# An antibody Fv against pyridoxamine 5'-phosphate oxidase

The target is pyridoxamine 5'-phosphate oxidase from Eubacteriales: MDKIIEFLEKNNIGILATSENDKPHGRPHHIHLIKDGKFYFTTANTKKAFAQLKGNPYVEFIVTTSDFVTVRLSGKIEFAKDLAEKQLVIDNAPLVAKGYKTADNPIFEVFYLQHGEAIYSNILSGKPDEVFSF

The starting Fv, with its heavy (H:) and light (L:) chains each numbered sequentially: VH: EVQLVQSGAEVKKPGASVKVSCKASGYTFTGYPIHWVRQAPGQGLEWIGGINIELGLAIYRRKFQGRVTMTADTSTSTVYMELSSLRSEDTAVYYCARIDDSVYDYWGQGTLVTVSS VL: DVQVTQSPSSLSASVGDRVTITCRSSQSLLGVKGEDYLSWYLHKPGKAPQLLIYEASNRASGVPDRFSGSGSGTDFTLTISSLQPEDFATYYCMQSDEAPSTFGQGTKVEIK

Here is the predicted structure of the unmutated complex.
């Protein structure tokens, strides 16, 4: 898992895949903080993605570099329930702080992956995909 | 049994192009990427790029972007590297190599490309 | 790019000598399964490079026992326990942890 974390710290922008009524949806998204075994994301509760996450919390986050090194991070997300965890993200992610200003902003939501599966692949390595449970 | 056999030496003028072939045998051709590495006189080994044959995707080192093309012909089990707009500093021995588990386990014999006026 | 640096750039040694070449990486090459993404190659003029050591310490098939690799993380060593006349060559380390794979600058071993 250290390789996955190192990769995602260097490459934190990807596609977050969600589902709605058995149909996939994807959009660009960020990991804003990796701390204490949690991969943190943010959203506004006014967006379609938020409703999709509430309806089905199983996601996949996909990052591919220009050299086709790919990490796929999948599992069940959980929303941060208390202000302290939202504040943690604000304190450690300047762009999130700039966009929402305060952790108690009524549209601000924080969610994370803590358990699931990560897949590392490199199309030029000649290695099979590497699968990690976390 | 694994063999990579490259095309013969080339002499080119500046501004021309060269296309080097690498014919693979003794293994499932599409199962392993092929990389290209060169050595200029008095220099070390330099990676140029690689091709995933199954996916048909090639990745090039930034300094060669726009001048190099790597292709594969699965009917002949052959990979090609074409380098255009040749300069004198492109004089080198060019190697193809198979990659397995992130190492180059088999190499072609090398192709000397000489670029001179 | 991950940089790997070899030392020395060249050396002269006699047949039977112990030779040690070092390779230092700008970042850890250690994988989660305990493998290090570092390999060693031998290159003689007019011949293709030859894989000697993979995953820092494993000899490739057909490589004599006098060649050994050691180290982990950022610091690696190739040792030739008793130099033979056929070991006159340039030796390269290569990292394959992060694309693009990168070679050290090479160590030329000159006999006598």
């Amino acid at each position: 898992m250290d390789k996955i974390i190192e990769f995602l710290e260097k490459n934190n922008i990807g596609i977050l895949a969600t589902s709605e009524n058995d149909k996939p949806h994807g959009r660009p998204h960020h990991i804003h903080l990796i701390k204490d075994g949690k991969f943190y994301f943010t959203t506004a509760n006014t967006k379609k993605a938020f409703a999709q996450l509430k309806g089905n919390p199983y996601v996949e986050f996909i990052v591919t570099t220009s050299d086709f090194v790919t990490v796929r991070l999948s599992g069940k997300i959980e929303f941060a329930k208390d202000l302290a965890e939202k504040q943690l993200v604000i304190d450690n992610a300047p762009l999130v702080a700039k966009g929402y200003k305060t952790a108690d902003n009524p549209i601000f939501e924080v969610f994370y992956l803590q358990h699931g599966e990560a897949i590392y692949s490199n199309i030029l390595s000649g290695k099979p995909d590497e699968v990690f449970s976390f | 049994e694994v063999q990579l056999v490259q095309s013969g030496a080339e002499v080119k003028k500046p501004g021309a192009s060269v296309k080097v072939s690498c014919k693979a045998s003794g293994y499932t051709f599409t199962g392993y990427p092929i990389h290209w590495v060169r050595q200029a006189p008095g220099q070390g080994l330099e990676w140029i790029g690689g091709i995933n044959i199954e996916l048909g995707l090639a990745i090039y080192r930034r300094k060669f972007q726009g001048r190099v093309t790597m292709t594969a012909d699965t009917s002949t089990s052959t990979v090609y590297m074409e380098l255009s707009s040749l300069r004198s500093e492109d004089t080198a021995v060019y190697y193809c190599a198979r990659i397995d588990d992130s190492v180059y386990d088999y190499w072609g014999q090398g192709t000397l490309v000489t670029v001179s006026s | 790019d991950v940089q790997v640096t070899q030392s020395p750039s060249s050396l002269s040694a006699s047949v039977g000598d112990r030779v040690t070449i070092t390779c230092r990486s700008s970042q850890s090459l250690l994988g989660v399964k305990g493998e290090d993404y570092l390999s060693w190659y031998l290159h003689k003029p007019g011949k293709a490079p030859q894989l000697l050591i993979y995953e820092a310490s494993n000899r490739a098939s057909g490589v004599p026992d006098r060649f050994s690799g050691s180290g982990s993380g950022t610091d690696f060593t190739l040792t030739i326990s008793s130099l033979q006349p056929e070991d006159f060559a340039t030796y390269y380390c290569m990292q394959s942890d992060e694309a693009p794979s990168t070679f050290g600058q090479g160590t030329k071993v000159e006999i006598k």

All the structures and binding outcomes here come from computation, not from measurement.

## 1. H:H35L

The H:H35L mutant is predicted to bind the target less tightly than the parent sequence. It replaces a polar imidazole in CDR-H1 with a purely aliphatic side chain. Neither Fv can be placed reliably on the target, so contacts cannot explain the loss, and H:His35 stays.

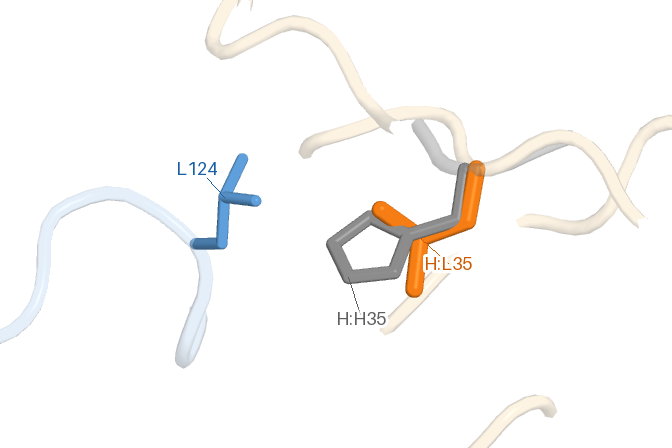
H:H35L with target Leu124, showing the old side chain in gray, the new one in orange and the target in blue. Dashes in these pictures mark polar contacts in a single prediction; only those that persist from model to model count as bonds in the text.

## 2. H:G50I

The predicted effect of H:G50I on binding is detrimental. A β-branched side chain in place of this CDR-H2 glycine could crowd its neighbours or restrict the backbone, but that is conjecture, since the binding mode is uncertain both before and after. The starting sequence remains the parent.

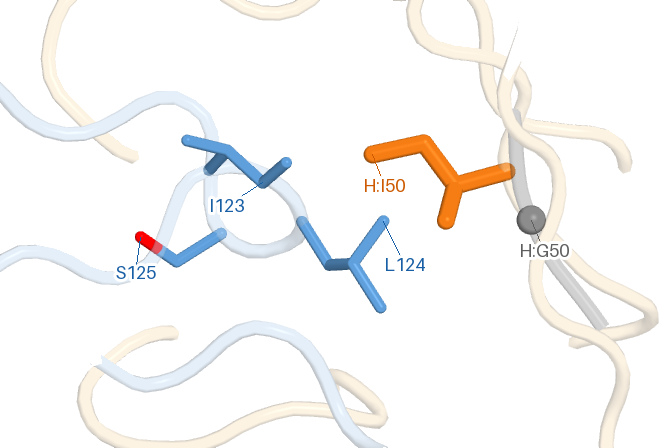
H:G50I with target Ile123, Leu124 and Ser125.

## 3. H:I99R

With H:I99R, modelled binding drops. This CDR-H3 position goes from hydrophobic to long and positively charged, which would be costly if it were buried without a partner. Again there is no trustworthy complex to check that against, and the arginine is not kept.

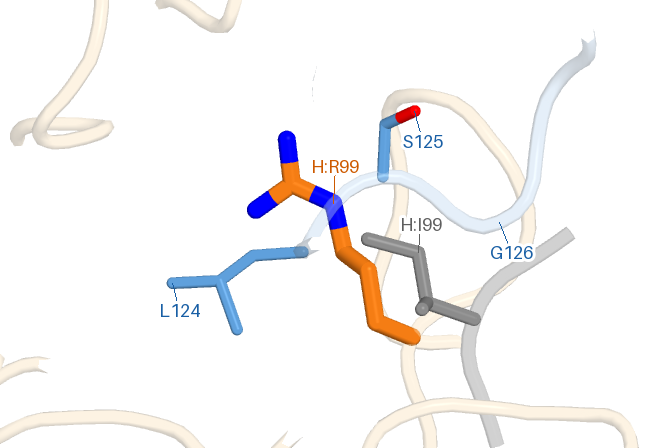
H:I99R with target Leu124, Ser125 and Gly126.

## 4. H:I99V

H:I99V pushes predicted binding upward. The Fv now settles into a defined position, with H:Val99 resting against target Ser125. Valine keeps the branching and hydrophobicity of isoleucine but is one carbon smaller. Taken with the arginine result, this suggests that there is room here only for a compact side chain. H:I99V enters the parent sequence.

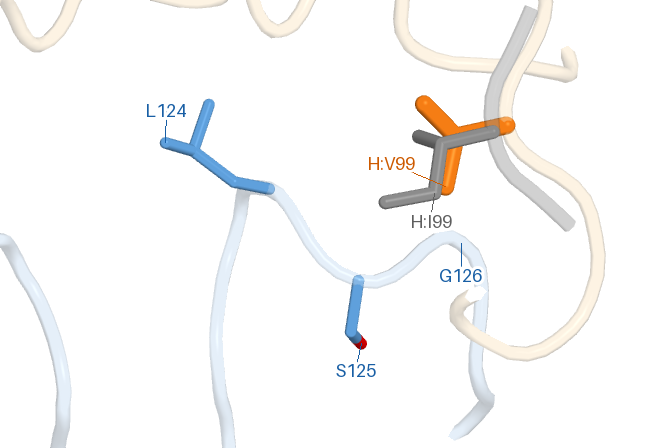
H:I99V with target Leu124, Ser125 and Gly126.

## 5. H:L55T

The H:L55T mutant is expected to bind far less tightly than the parent sequence. H:Leu55, in CDR-H2, makes a hydrophobic contact with target Ile123, and with threonine the whole complex becomes uncertain. The shorter, more polar side chain probably cannot cover the isoleucine as leucine does. H:Leu55 stays.

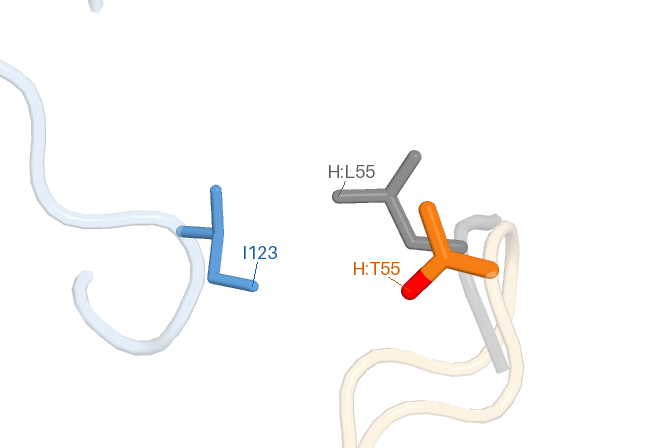
H:L55T with target Ile123.

## 6. H:H35I

The computed effect of H:H35I is unfavorable. In the parent sequence, H:His35 both lies against target Leu124 and hydrogen-bonds to its backbone. Isoleucine cannot make that bond and holds no lasting contact with the target. Elsewhere H:Ile59 reaches target Ile123 and L:Tyr37 gains a hydrogen bond to target Lys127, but these apparently do not compensate. The histidine is retained.

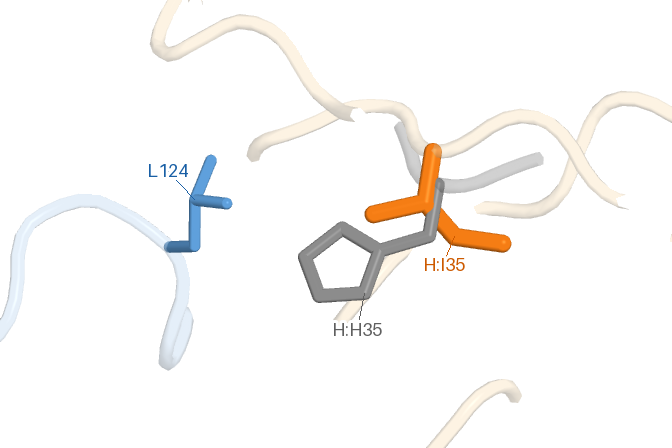
H:H35I with target Leu124.

## 7. L:D97S

With L:D97S, modelled binding drops sharply. L:Asp97, in CDR-L3, forms a salt bridge with target Lys3. Serine has no charge to offer the lysine, and the mutant loses its well-defined placement on the target. The ion pair may therefore help to position the light chain. The parent sequence keeps its aspartate.

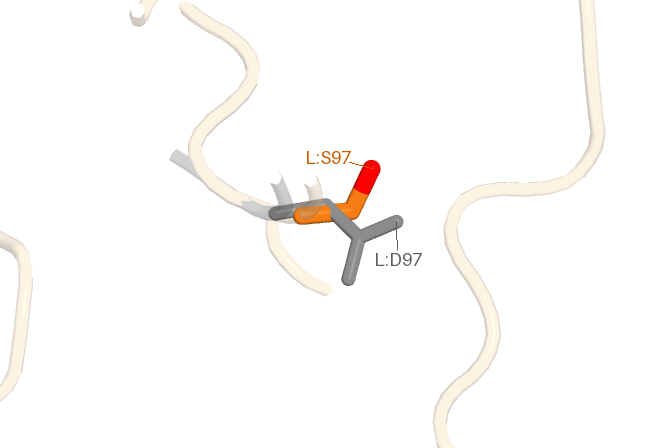
L:D97S with the old binder superposed on the new pose, and no target residue near enough to be drawn.

## 8. L:D97T

L:D97T pushes predicted binding downward. The salt bridge to target Lys3 is lost, and threonine finds no persistent contact in its place. The penalty is smaller than with serine, but both results suggest that a hydroxyl cannot stand in for this carboxylate. L:Asp97 stays.

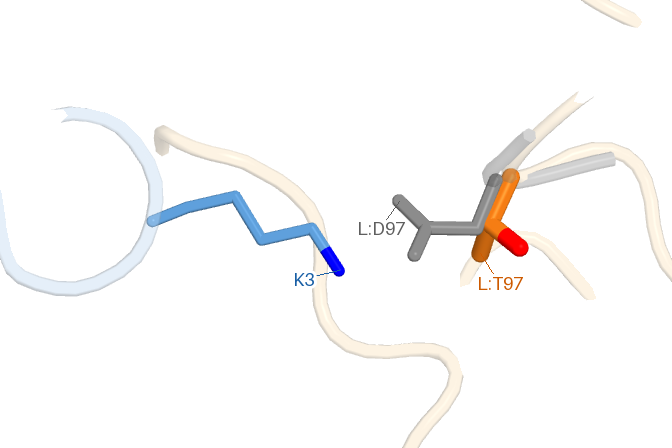
L:D97T with target Lys3.

## 9. L:S101W

The L:S101W mutant is predicted to bind far more tightly than the parent sequence. The small CDR-L3 serine makes no consistent contact with the target, whereas tryptophan reaches target Leu124 and Ser125. H:Ile59 also gains contact with target Ile123, while H:Pro33 gives up target Leu124.

The likely explanation is that the broad indole fills space left empty by serine and helps to bury the target's leucine. L:S101W joins H:I99V in the parent sequence.

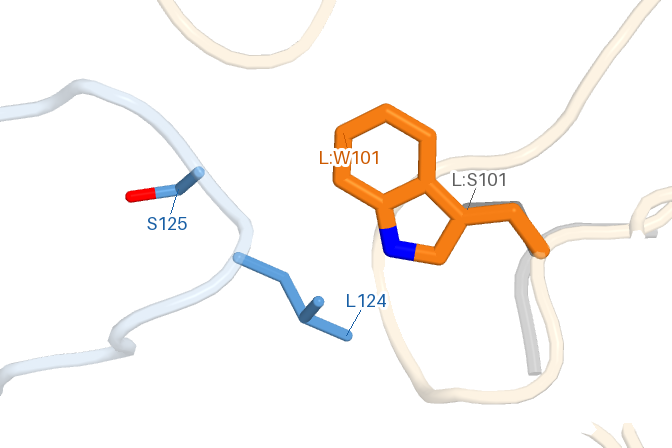
L:S101W with target Leu124 and Ser125.

## 10. L:Y37L

The predicted effect of L:Y37L is favorable. The CDR-L1 tyrosine lies against target Lys127, whereas leucine only grazes it, and H:Asp101 also loses its close contact with that lysine. These changes are all losses, so they do not readily explain the gain. Perhaps the ring crowds the lysine and a smaller nonpolar side chain suits the space better. L:Y37L is carried forward.

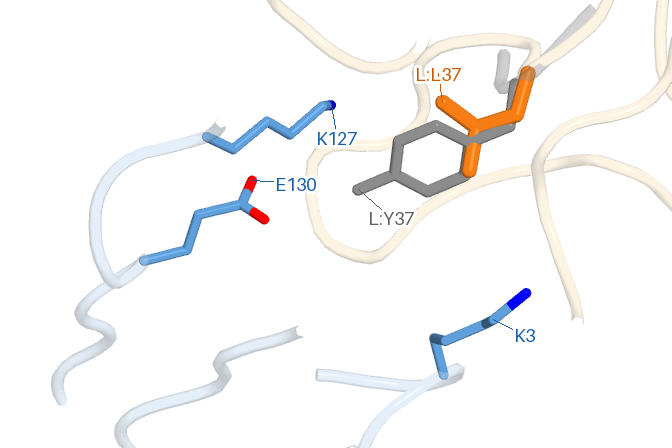
L:Y37L with target Lys3, Lys127 and Glu130.

## 11. H:H35L

With H:H35L, now on the updated parent sequence, modelled binding falls. Leucine preserves the contact with target Leu124, and H:Pro33 regains its own contact with that residue, but the hydrogen bond to the target backbone disappears. This points more clearly than the isoleucine mutant does to that bond as the reason histidine is preferred: nonpolar contact alone seems insufficient. H:His35 stays.

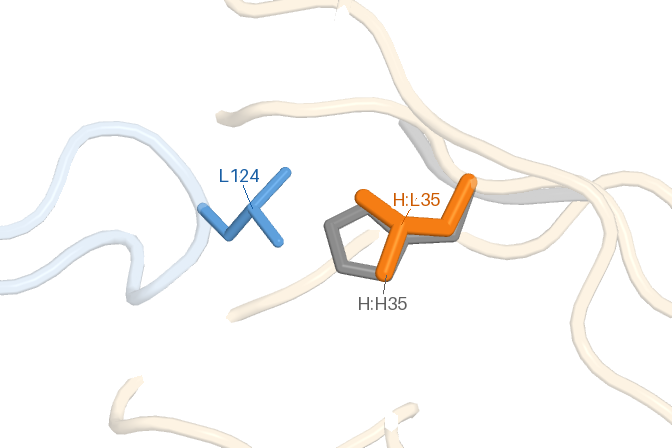
H:H35L with target Leu124.

## 12. H:D101N

H:D101N leaves predicted binding essentially where it is. Aspartate and asparagine at this CDR-H3 position both merely skim target Ser125, Gly126 and Lys127. Removing the charge while keeping the shape makes little difference, so the carboxylate probably contributes little despite the nearby lysine. The parent sequence is unchanged.

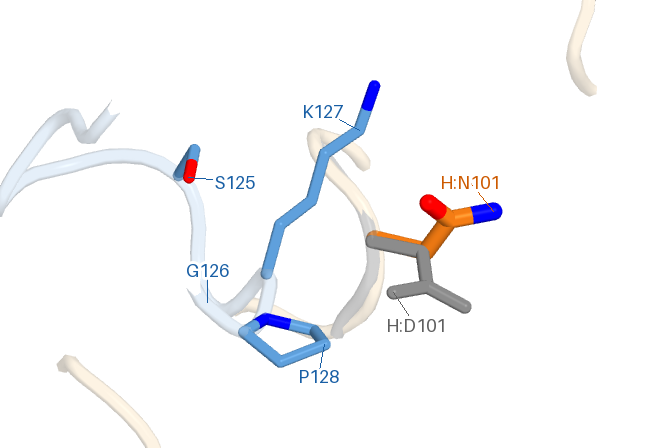
H:D101N with target Ser125, Gly126, Lys127 and Pro128.

## 13. L:K33Y

The L:K33Y mutant is expected to bind less tightly than the parent sequence. L:Lys33, in CDR-L1, rests against target Glu130 and Phe132. Tyrosine keeps the glutamate contact and adds a hydrogen bond to the backbone of target Val131, while L:Val32 picks up target Ile4, but position 33 no longer engages the phenylalanine.

That loss may outweigh the gains. A positive charge near the glutamate could also help, although no salt bridge is seen. The lysine is retained.

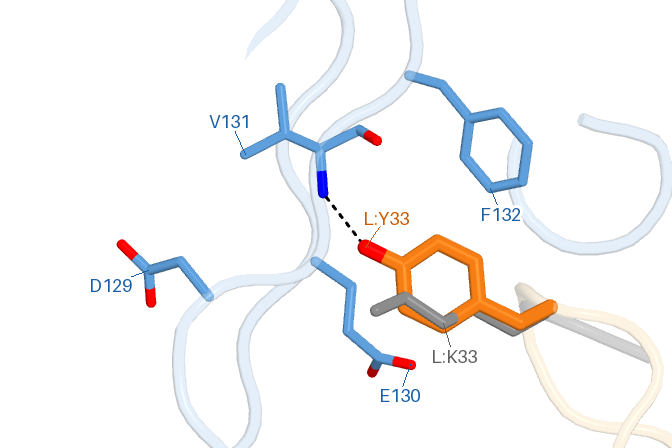
L:K33Y with target Asp129, Glu130, Val131 and Phe132.

## 14. H:P33A

The computed effect of H:P33A is strongly detrimental. H:Pro33, in CDR-H1, sits against target Gly126, whereas alanine only brushes target Ile123. A glycine lets the proline ring come close to the target backbone, and proline also restrains its own loop. Losing both the fit and the rigidity could explain so large a penalty from so small a mutation. H:Pro33 stays.

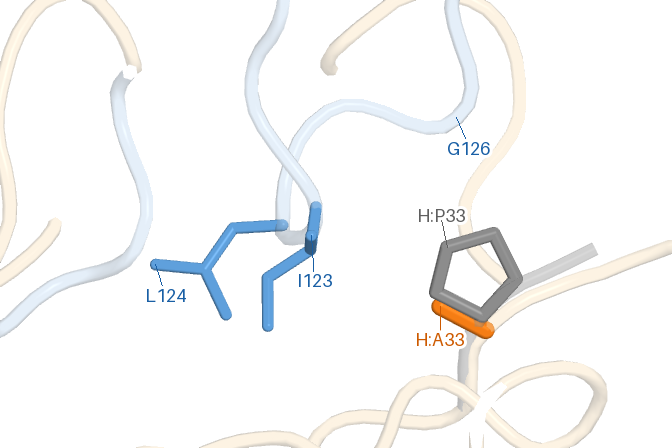
H:P33A with target Ile123, Leu124 and Gly126.

## 15. L:L37D

With L:L37D, modelled binding drops. Aspartate forms a salt bridge with target Lys127, which leucine hardly reaches, but the backbone of L:Leu30 loses its hydrogen bond to target Lys3. In the parent sequence, target Lys127 already pairs with L:Glu35, so another carboxylate may not repay the cost of shedding water and disturbing CDR-L1.

Both tyrosine and aspartate engage this lysine more than leucine does, and both fare worse. L:Leu37 is kept.

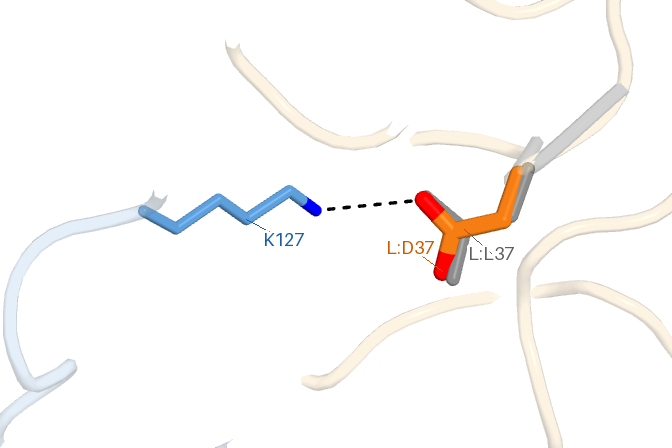
L:L37D with target Lys127.

## 16. L:V32D

L:V32D pushes predicted binding steeply downward. L:Val32, in CDR-L1, nestles among target Lys3, Tyr120, Glu130 and Phe132. Aspartate instead hydrogen-bonds to the backbone of target Met1, Asp2, Lys3 and Ile4. It lies against that N-terminal stretch and still touches target Phe132, but leaves target Tyr120 and Glu130, and the L:Leu30 backbone bond to target Lys3 is lost.

The new polar contacts seem a poor exchange for a hydrophobic side chain seated beside aromatic rings. The valine stays.

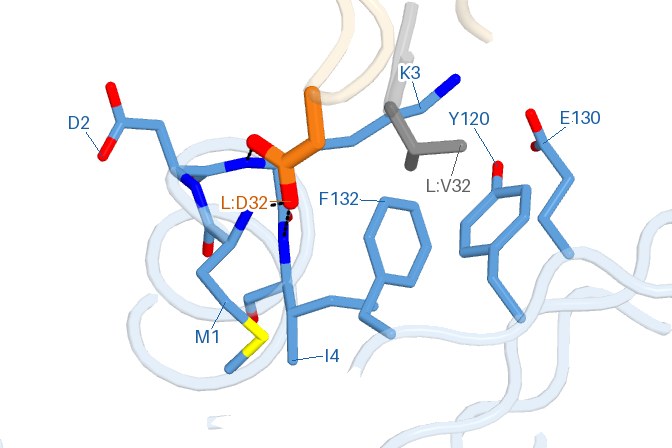
L:V32D with target Met1 to Ile4, Tyr120, Glu130 and Phe132.

## 17. H:H35F

The H:H35F mutant is predicted to bind far less tightly than the parent sequence. Phenylalanine still touches target Leu124 but cannot hydrogen-bond to its backbone. Although H:Pro33 gains contact with that leucine, H:Trp47 and L:Trp101 both lose it, and H:Ile59 loses target Ile123.

The larger ring probably displaces this target segment from its seat, adding a steric cost to the missing bond. The mutation is not kept.

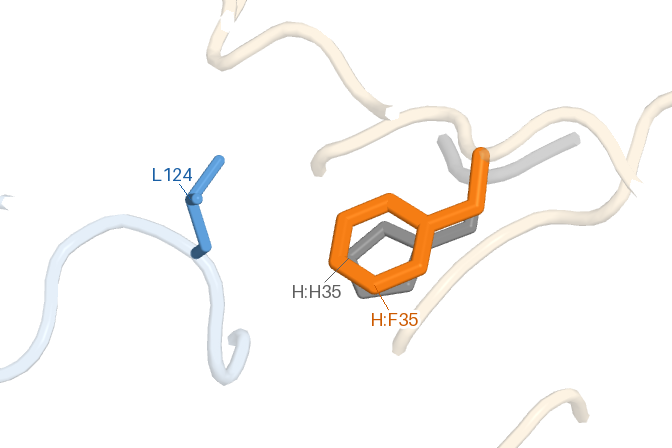
H:H35F with target Leu124.

## The resulting Fv and what the target wants

The best design of the series carries H:I99V, L:Y37L and L:S101W. It has a confidently modelled interface and is predicted to bind far better than the starting Fv.

Its sequence is: VH: EVQLVQSGAEVKKPGASVKVSCKASGYTFTGYPIHWVRQAPGQGLEWIGGINIELGLAIYRRKFQGRVTMTADTSTSTVYMELSSLRSEDTAVYYCARVDDSVYDYWGQGTLVTVSS VL: DVQVTQSPSSLSASVGDRVTITCRSSQSLLGVKGEDLLSWYLHKPGKAPQLLIYEASNRASGVPDRFSGSGSGTDFTLTISSLQPEDFATYYCMQSDEAPWTFGQGTKVEIK

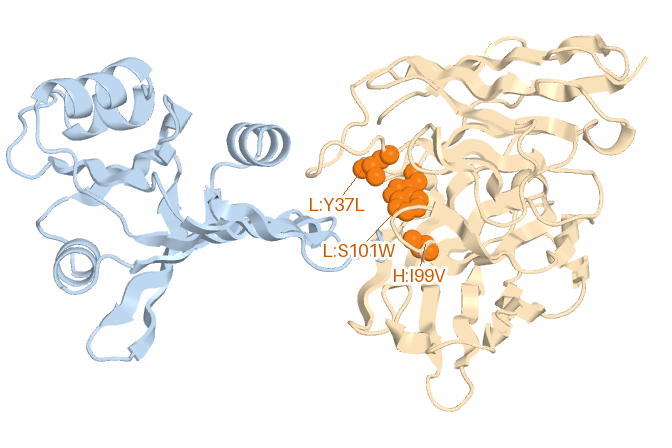
The whole final complex, with the target in pale blue, the binder in pale orange and the side chains from H:I99V, L:Y37L and L:S101W as orange spheres.

The predictions favor a binder that surrounds the target loop from Ile123 to Gly126 with nonpolar side chains while hydrogen-bonding to its backbone. H:Leu55, H:Leu57 and H:Ile59 cover target Ile123, with H:Leu57 and H:Ile59 also reaching target Phe68. H:Trp47 and a large aromatic at L:101 meet target Leu124, a compact valine at H:99 fits against target Ser125, and H:Pro33 lies over target Gly126. The backbone bonds come from H:Asn52, H:His35 and H:Ser102. Of these only the histidine is tested by mutation, and it outperforms leucine, isoleucine and phenylalanine.

Around target Lys3 and the strand carrying Glu130 and Phe132, the predictions favor a carboxylate at L:97, a small hydrophobic residue at L:32 and lysine at L:33, with the L:Leu30 backbone bond intact. Beside target Lys127, which L:Glu35 already pairs with, leucine is preferred at L:37, and the charge at H:101 appears dispensable.

The models argue against bulkier residues at H:50 and H:99, against trimming H:Pro33 or H:Leu55, against neutralizing L:Asp97, and against aspartate at L:32 or L:37. In these predictions, a new hydrogen bond or salt bridge does not pay when it comes at the expense of the existing fit.